Tuning a helical minibinder against a class I methyltransferase

The target is a class I SAM-dependent methyltransferase, a member of an enzyme family that transfers methyl groups from S-adenosylmethionine. The site addressed here is mostly helical, and the binder is a 63-residue miniprotein made of two helices joined by a loop.

The target sequence, which may be one domain of the full protein: MDFERTFDNAAAAYDRARPEYPDELYRDLLRYRSMDERSRALEIGVGTGKASAPILATGCSLIGIEPGETLAAMAREKLGRHNNFSLLVQTLQESDFPPESFDLIYAATAFHWIPEEYGYPKVYELLRHGGVFARFAYHAAQDSSRPRLAEEIQELYDRLMPRTGKAKGFGEADAQALAQTALRYGFADAEYHLYRFPRDFTAEGYMLLLSTYPDHMNLEAENRERLFRGIYDAIERHGGVITVNYIVDLELARKE

The starting binder sequence: SLEEAKDNFFKKFFNFLDRFKEERPKKKGSKEQKEFLKKKDKELDELLKDYQKEKKEIKEKER

Backbone model:
Amino acid sequence: MDFERTFDNAAAAYDRARPEYPDELYRDLLRYRSMDERSRALEIGVGTGKASAPILATGCSLIGIEPGETLAAMAREKLGRHNNFSLLVQTLQESDFPPESFDLIYAATAFHWIPEEYGYPKVYELLRHGGVFARFAYHAAQDSSRPRLAEEIQELYDRLMPRTGKAKGFGEADAQALAQTALRYGFADAEYHLYRFPRDFTAEGYMLLLSTYPDHMNLEAENRERLFRGIYDAIERHGGVITVNYIVDLELARKE
Amino acid sequence: SLEEAKDNFFKKFFNFLDRFKEERPKKKGSKEQKEFLKKKDKELDELLKDYQKEKKEIKEKER
């Protein structure tokens, strides 16, 4: 299913609800592979450009691809002043870059949409020798410091948005497995890094975040209202703030 | 009252979400779609700010 085009419909709200990636991630990436004005980078799934500016600041040439026309237009408005940035409205599958064109290829919360058996060989082909593939994404988990709030929210989901299985948290084993996947496709020197940061939301801000999720917006209107109001009230009963513990994973691999 | 302000916020919030889906211009990347998204982003910001201000004022009066 093509979720990349689904997010195009909610692009602006999604961008406002999501955090920036931590500066430490870019420092670790650039320590692993330095970039300068002679370097070339490809960003897969530019979105609204949250991960583009730190790479552009190295002075490298950055080509972005983004299949969502609304997201691409937003990224062009944000980044179009940079002479070293260009953007193509396309998927990776639609691209026709020459082999060995890039020193860095990276994807920020985008590579999980691409089939593994296609994506890794394609990235490997497009990288120069000594080039690097970086994939990173953020994941959210409830703060265990408010277990009664988390319990009340889970009861609402159980009643109003039931699922067949429990959501699985993202952890170190998951990052390690993602890093090791690249080794099966010819990459070397695999690394992974995890970054943890809490972010507080007001009850109103959390409603905005939830409204960016298609499964929440696809609920029947009455159940959606009950869910949103119930979560809002739960947050207000527990001090008016909910903390989301973001985990960002960075996986790095080198084409020797 | 605080309950009245909350009900009004949710009425506006869900109406906004439903109208956003219904009124979105179909032609992706168009000038009309870009202006629509800009207007809707501003409208949402104002909705959230207005409610948060009203909520604070009501809570201060109820203390």
């Amino acid at each position: 299913m093509d979720f990349e085009r689904t997010f195009d419909n909610a692009a602006a709200a999604y961008d406002r609800a999501r955090p920036e990636y931590p500066d430490e991630l870019y420092r670790d990436l650039l320590r692993y592979r330095s970039m300068d004005e002679r370097s070339r980078a490809l960003e897969i799934g530019v979105g609204t450009g949250k991960a583009s500016a730190p790479i552009l600041a190295t002075g490298c040439s950055l080509i972005g691809i983004e299949p969502g026309e609304t997201l691409a237009a937003m990224a062009r408005e944000k980044l179009g002043r940079h002479n070293n940035f260009s953007l193509l409205v396309q998927t990776l599958q639609e691209s026709d870059f020459p082999p060995e064109s890039f020193d860095l290829i990276y994807a920020a919360t985008a590579f999980h949409w691409i089939p593994e058996e296609y994506g890794y060989p394609k990235v490997y082909e497009l990288l120069r020798h000594g080039g690097v593939f970086a994939r990173f994404a953020y994941h959210a988990a409830q703060d265990s410091s408010r277990p009664r709030l988390a319990e009340e929210i889970q009861e609402l989901y159980d009643r109003l948005m039931p699922r067949t299985g429990k959501a699985k948290g993202f952890g170190e084993a998951d990052a390690q497995a993602l890093a090791q996947t690249a080794l099966r496709y010819g990459f070397a020197d695999a690394e992974y890094h995890l970054y943890r940061f809490p972010r507080d939301f007001t009850a109103e801000g959390y409603m905005l975040l939830l409204s960016t999720y298609p499964d929440h917006m696809n609920l029947e209107a009455e159940n959606r209202e009950r869910l949103f109001r119930g979560i809002y009230d739960a947050i207000e009963r527990h001090g008016g703030v909910i903390t989301v513990n973001y985990i960002v994973d960075l996986e790095l691999a080198r084409k020797e | 009252s605080l309950e009245e302000a909350k009900d009004n916020f949710f009425k506006k919030f869900f109406n906004f979400l439903d109208r956003f889906k219904e009124e979105r211009p179909k032609k992706k990347g168009s000038k009309e779609q870009k202006e629509f998204l800009k207007k809707k982003d501003k409208e949402l910001d104002e909705l959230l700010k207005d409610y948060q201000k009203e909520k604070k004022e009501i809570k201060e009066k109820e203390r």

All structures and binding effects described here are computed, and only experiments could confirm them.

At the start, the binder's first helix lays F10, F13 and F14 over a hydrophobic patch around target M207 and F228. Alongside them, binder K6, D7 and D18 form salt bridges with target D233, R229 and R224, respectively. The second helix runs from target T70 past R16 and L208 to E204. Each trial makes substitutions in the parent sequence, meaning the best binder so far, and is judged against it.

Trial 1. If F10L, L37F and L44Q are engineered into this binder, the target is predicted to find it a far looser partner. In the parent sequence, F10 nestles among target M207, F228, R229 and Y232, while L37 rests on target T70 and L44 on target L208. The variant cannot be placed reliably on the target. Losing the ring at position 10 is a plausible cause, but added bulk at 37 or polarity at 44 could also contribute.

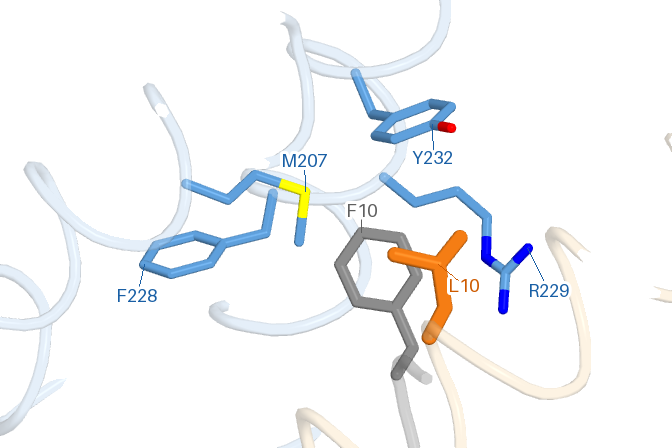
Binder F10L beside target M207, F228, R229 and Y232, with the old side chain in gray, the new one in orange and target residues in blue. In every panel, a dashed line is a polar contact in that particular model; a bond that most other predictions lack is treated as absent in the text.

Trial 2. Applied to the parent sequence, F10V, F13Y and K28E strongly disfavor predicted binding. No dependable binding arrangement emerges, so only the old contacts offer clues. Valine probably underfills the space F10 occupied, tyrosine brings a hydroxyl toward hydrophobic target M207 and F228, and glutamate puts a negative charge where K28 lay against target E69.

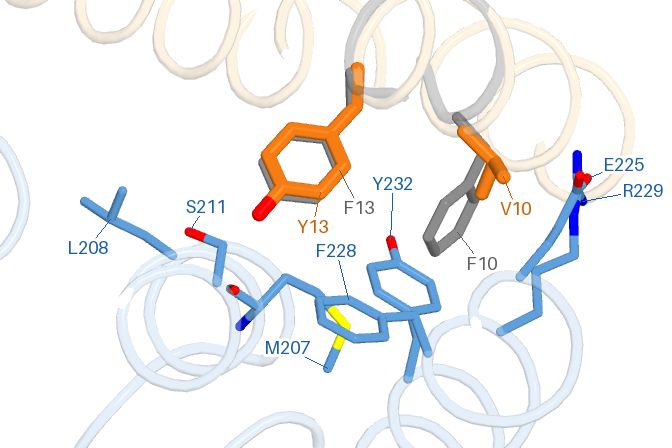
F13Y and F10V, with the variant overlaid on the parent pose, near target M207, L208, S211, E225, F228, R229 and Y232.

Trial 3. All told, the L17N and Q52D variant is expected to bind the target more weakly. Binder position 17 keeps its contact with target M217 but gives up S211, which binder F13 now touches. Q52 only grazed target T202 and E204, and D52 has no lasting partner. Binder K55 also loses its salt bridge to target E236. An acid near E204 may be unwelcome, though its effect cannot be separated from that of losing the leucine.

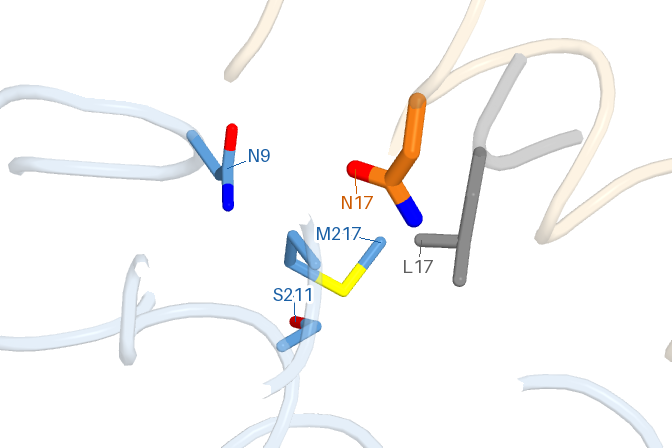
L17N with target N9, S211 and M217.

Trial 4. L17V, R24L and K55R render the binder neither much more nor much less potent at binding in the model. V17 still touches target M217, and R55 preserves the salt bridges to target E204 and E236. Binder position 24 trades a hydrogen bond to the backbone of target D8 and contact with N9 for contact with T6. These exchanges appear tolerable together, and the parent sequence stays as it is.

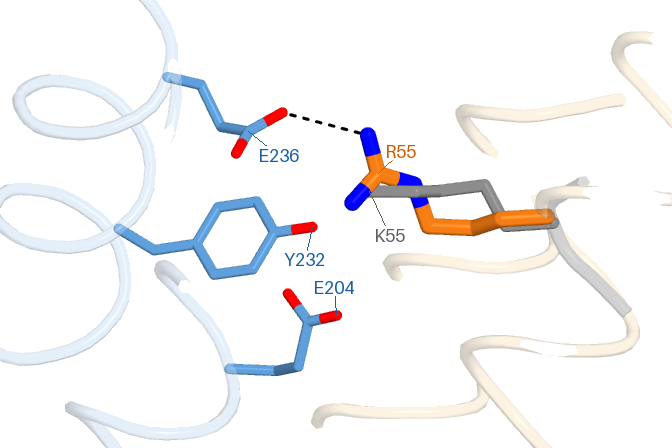
K55R, with the old binder overlaid on the new pose, near target E204, Y232 and E236.

Trial 5. For F9I, D18K and Q33M, the call on predicted binding is far worse. Previously, F9 leaned on target E204, D18 paired with target R224, and Q33 hydrogen-bonded to target T70. The new complex is too uncertain to read. Repulsion between binder K18 and target R224 is a reasonable suspect, although the charge reversal is not tested alone.

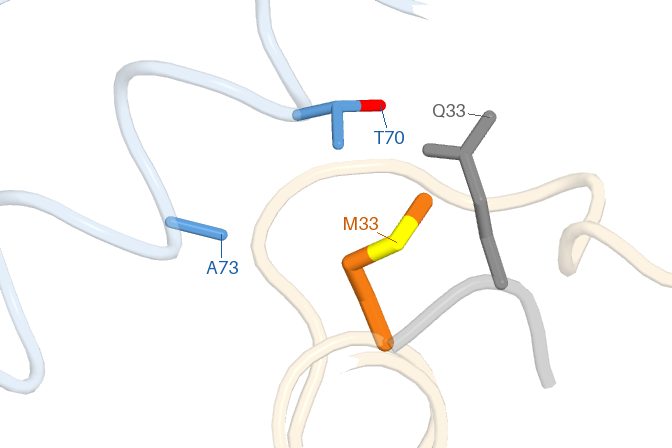
Q33M with target T70 and A73.

Trial 6. With D18E, G29H and Y51I built in, the target is expected to find the binder an essentially unchanged partner. E18 only brushes target R224, and binder F14 loses contact with that arginine. I51 stays against target E204 but lacks the tyrosine's packing and hydrogen bond with target Y232. In return, binder F9 reaches Y232, and H29 in the loop hydrogen-bonds to target R76 and touches V89. Gains and losses may cancel, and none of these substitutions is kept.

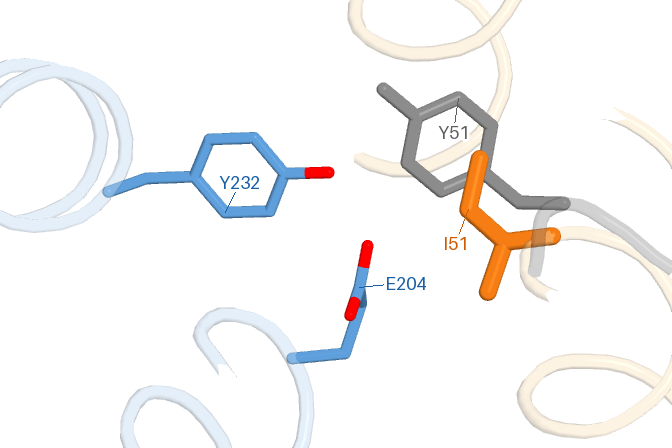
Y51I with target E204 and Y232.

Trial 7. Introduced into the parent sequence, D7K, F10W and D18G heavily disfavor modelled binding. They remove the acids that paired with target R229 and R224, and they enlarge the ring lying between target M207, F228 and Y232. The variant has no trustworthy position on the target, so crowding by tryptophan and poorer charge pairing both remain possible explanations.

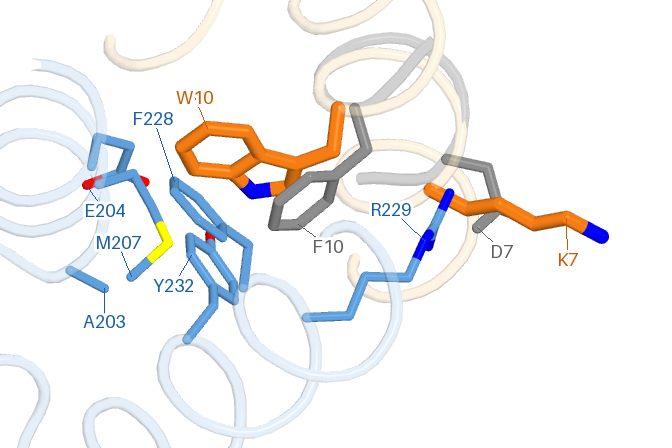
F10W and D7K, with the variant overlaid on the parent pose, near target A203, E204, M207, F228, R229 and Y232.

Trial 8. Overall, the F10Y, F13G and K28S variant is predicted to bind much more weakly. Again the model settles on no convincing complex. Glycine removes the ring that covered target M207 and F228 and tends to destabilize helices, while tyrosine may force a hydroxyl into the same patch. Serine also shortens the loop side chain that reached target E69.

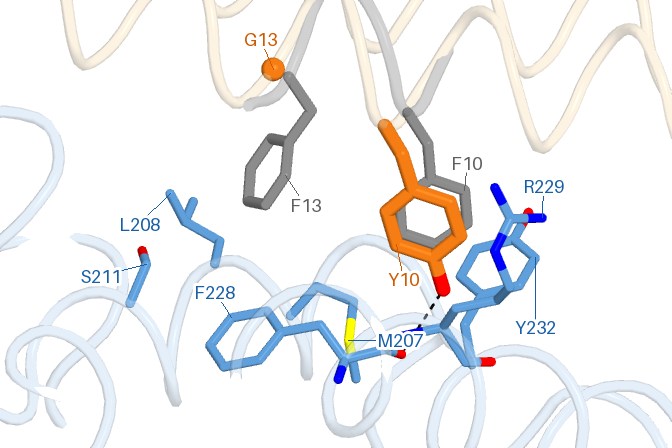
F10Y and F13G with target M207, L208, S211, F228, R229 and Y232.

Trial 9. N8I and G29N leave the binder's computed binding strength about where it was. Binder position 8 has no regular contact with the target before or after, and position 29 loses only a glancing approach to target E69 and T70. The salt bridge from binder K55 to target E236 disappears here too, suggesting that its loss alone does not explain trial 3. The starting design remains the parent sequence.

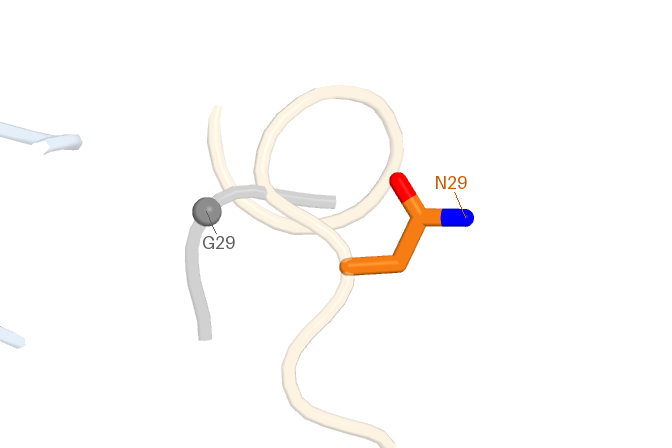
G29N, with the old binder overlaid on the new pose and no target residue near enough to draw.

Trial 10. For F13M, Y51N and K55I, the computed verdict on binding is far worse. In the parent sequence, F13 covers target M207 and F228, Y51 meets target E204 and Y232, and K55 pairs with target E204 and E236. The variant's placement is unresolved, but removing both rings and a positive charge plausibly weakens the hold of both helices at once.

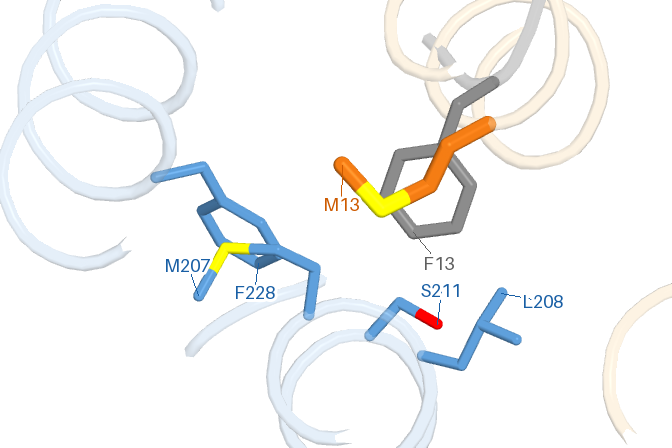
F13M with target M207, L208, S211 and F228.

Trial 11. If R24L and Q33L are engineered into the binder, the target is predicted to find it a tighter partner. L24 gives up the hydrogen bond to target D8 and only skims A10. L33 rests against target T70 where glutamine made a hydrogen bond, and binder K34 gains contact with target E77. These contacts do not fully explain the gain, though leucine's preference for helices may help. R24L also appeared in the neutral trial 4, but neither trial isolates it. Both substitutions enter the parent sequence.

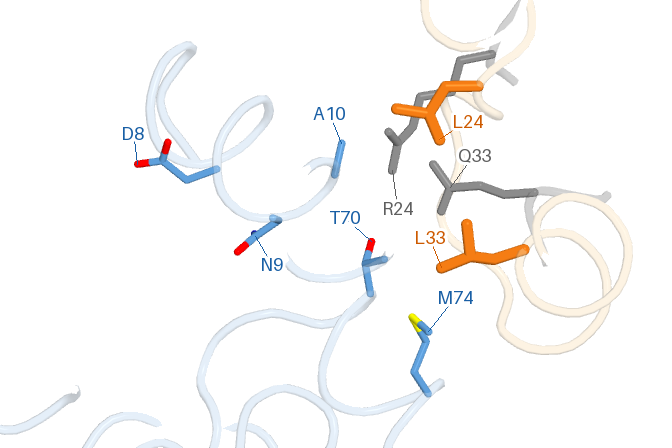
R24L and Q33L with target D8, N9, A10, T70 and M74.

Trial 12. Applied to the new parent sequence, D18M and F20Y are roughly neutral for predicted binding. M18 loses the salt bridge to target R224, and the ring at binder position 20 moves from target Y14 to N9. Elsewhere, binder K28 and L37 pick up target E69 and T70, while binder Q52 loses a hydrogen bond to target E204. As in trial 6, the R224 bridge seems dispensable, at least when other contacts form. Neither substitution is carried forward.

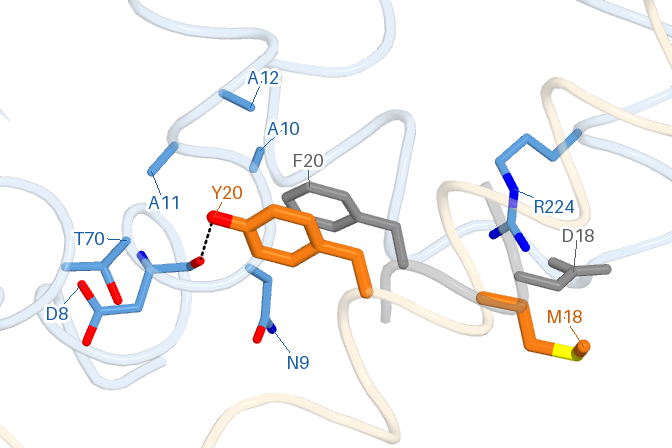
F20Y and D18M with target D8, N9, A10, A11, A12, T70 and R224.

Trial 13. L17N, K27I and L48K render the binder far more potent at binding the target, according to the model. The binder shifts its position on the site. Where L48 hardly reached target E204, K48 lies against both E204 and L208, a setting that may suit lysine's hydrocarbon stem and positive tip. Binder position 27, previously unengaged, now makes a backbone hydrogen bond to target N9, as does binder L24. Position 17 moves from target S211 to M217, and binder F13 takes up S211.

The shift costs the salt bridge between binder D45 and target R16, along with binder K34's packing against target E77. Note that L17N was also part of the setback in trial 3, so the credit here belongs to the combination in this background. All three substitutions join the parent sequence.

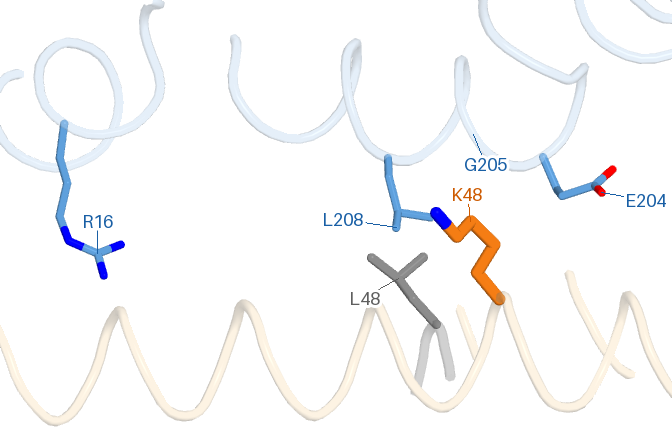
L48K with target R16, E204, G205 and L208.

Trial 14. All told, the L24M and K48F variant is expected to bind far more weakly. M24 keeps the leucine's contacts with target N9 and A10 and adds A13, and F48 still meets target E204 and L208. The losses lie nearby: binder F9 and Q52 no longer rest on E204, and binder Y51 no longer rests on target Y232. A bulky, uncharged ring at 48 may disturb these neighbors, although M24 could share responsibility. The parent sequence is retained.

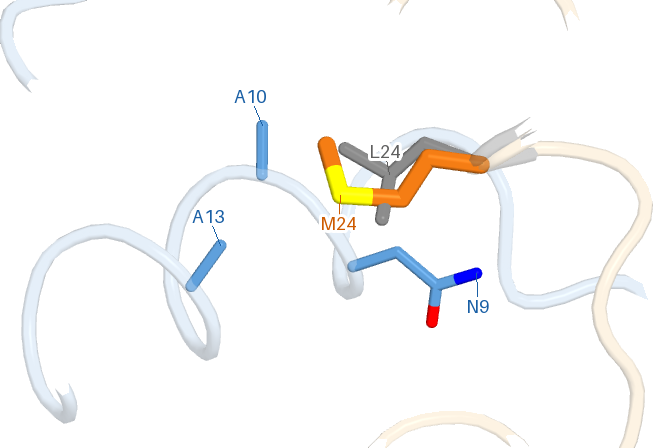
L24M with target N9, A10 and A13.

Trial 15. For K6G and N17E, the call on predicted binding is worse. G6 loses the lysine's contact with target Y232 and its salt bridge to D233. E17 leaves target M217 to hydrogen-bond with S211, and binder Q52 gains a hydrogen bond to target T202. The new bonds apparently do not repay the losses, and glycine may also loosen the first helix. Neither substitution is kept.

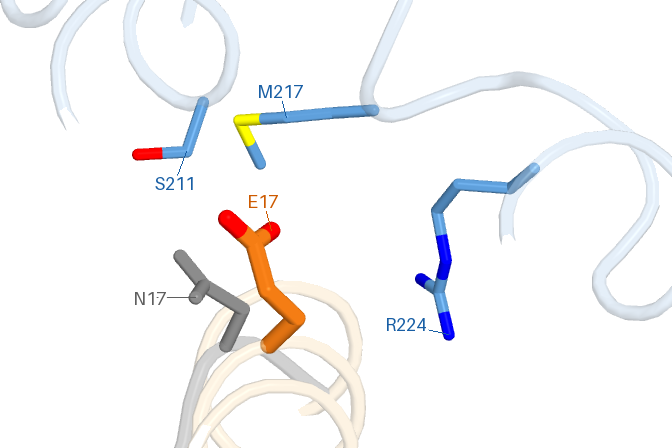
N17E with target S211, M217 and R224.

The best design overall comes from trial 13 and carries L17N, R24L, K27I, Q33L and L48K. Its interface is modelled with confidence, and its predicted binding is far better than that of the starting design.

The final binder sequence: SLEEAKDNFFKKFFNFNDRFKEELPKIKGSKELKEFLKKKDKELDELKKDYQKEKKEIKEKER

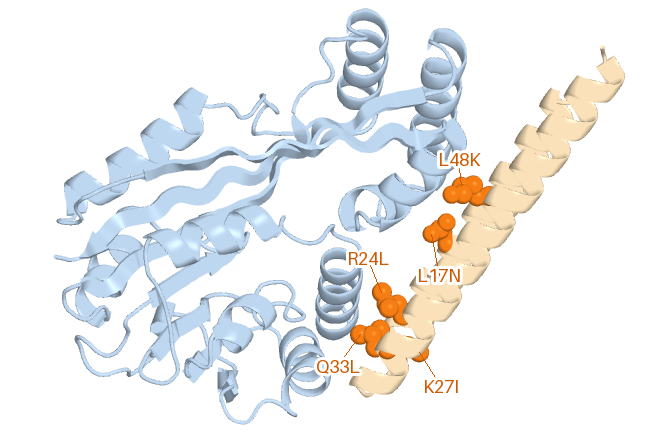
The whole final complex, with the target in pale blue, the binder in pale orange and side chains that differ from the start as orange spheres.

The predictions favor a binder that keeps phenylalanines at 10, 13 and 14 over the target's M207 and F228 patch. Every variant altering F10 or F13 fares far worse, though always alongside other substitutions, while the case for F14 rests on its contacts alone. Around this core, the favored design matches charges, with binder K6 facing target D233, D7 facing R229 and K55 facing E204. It also places lysine at 48 against target E204 and L208, and presents leucines at 24 and 33 and the backbone of I27 to target N9.

There appears to be more freedom at binder positions 8 and 29, and position 18 can do without its salt bridge. The changes to avoid, each inferred from combined substitutions, are resizing or adding polarity to the rings at 10 and 13, placing lysine at 7 or 18 opposite the target's arginines, stripping the side chain from position 6, and putting a bulky aromatic at 48.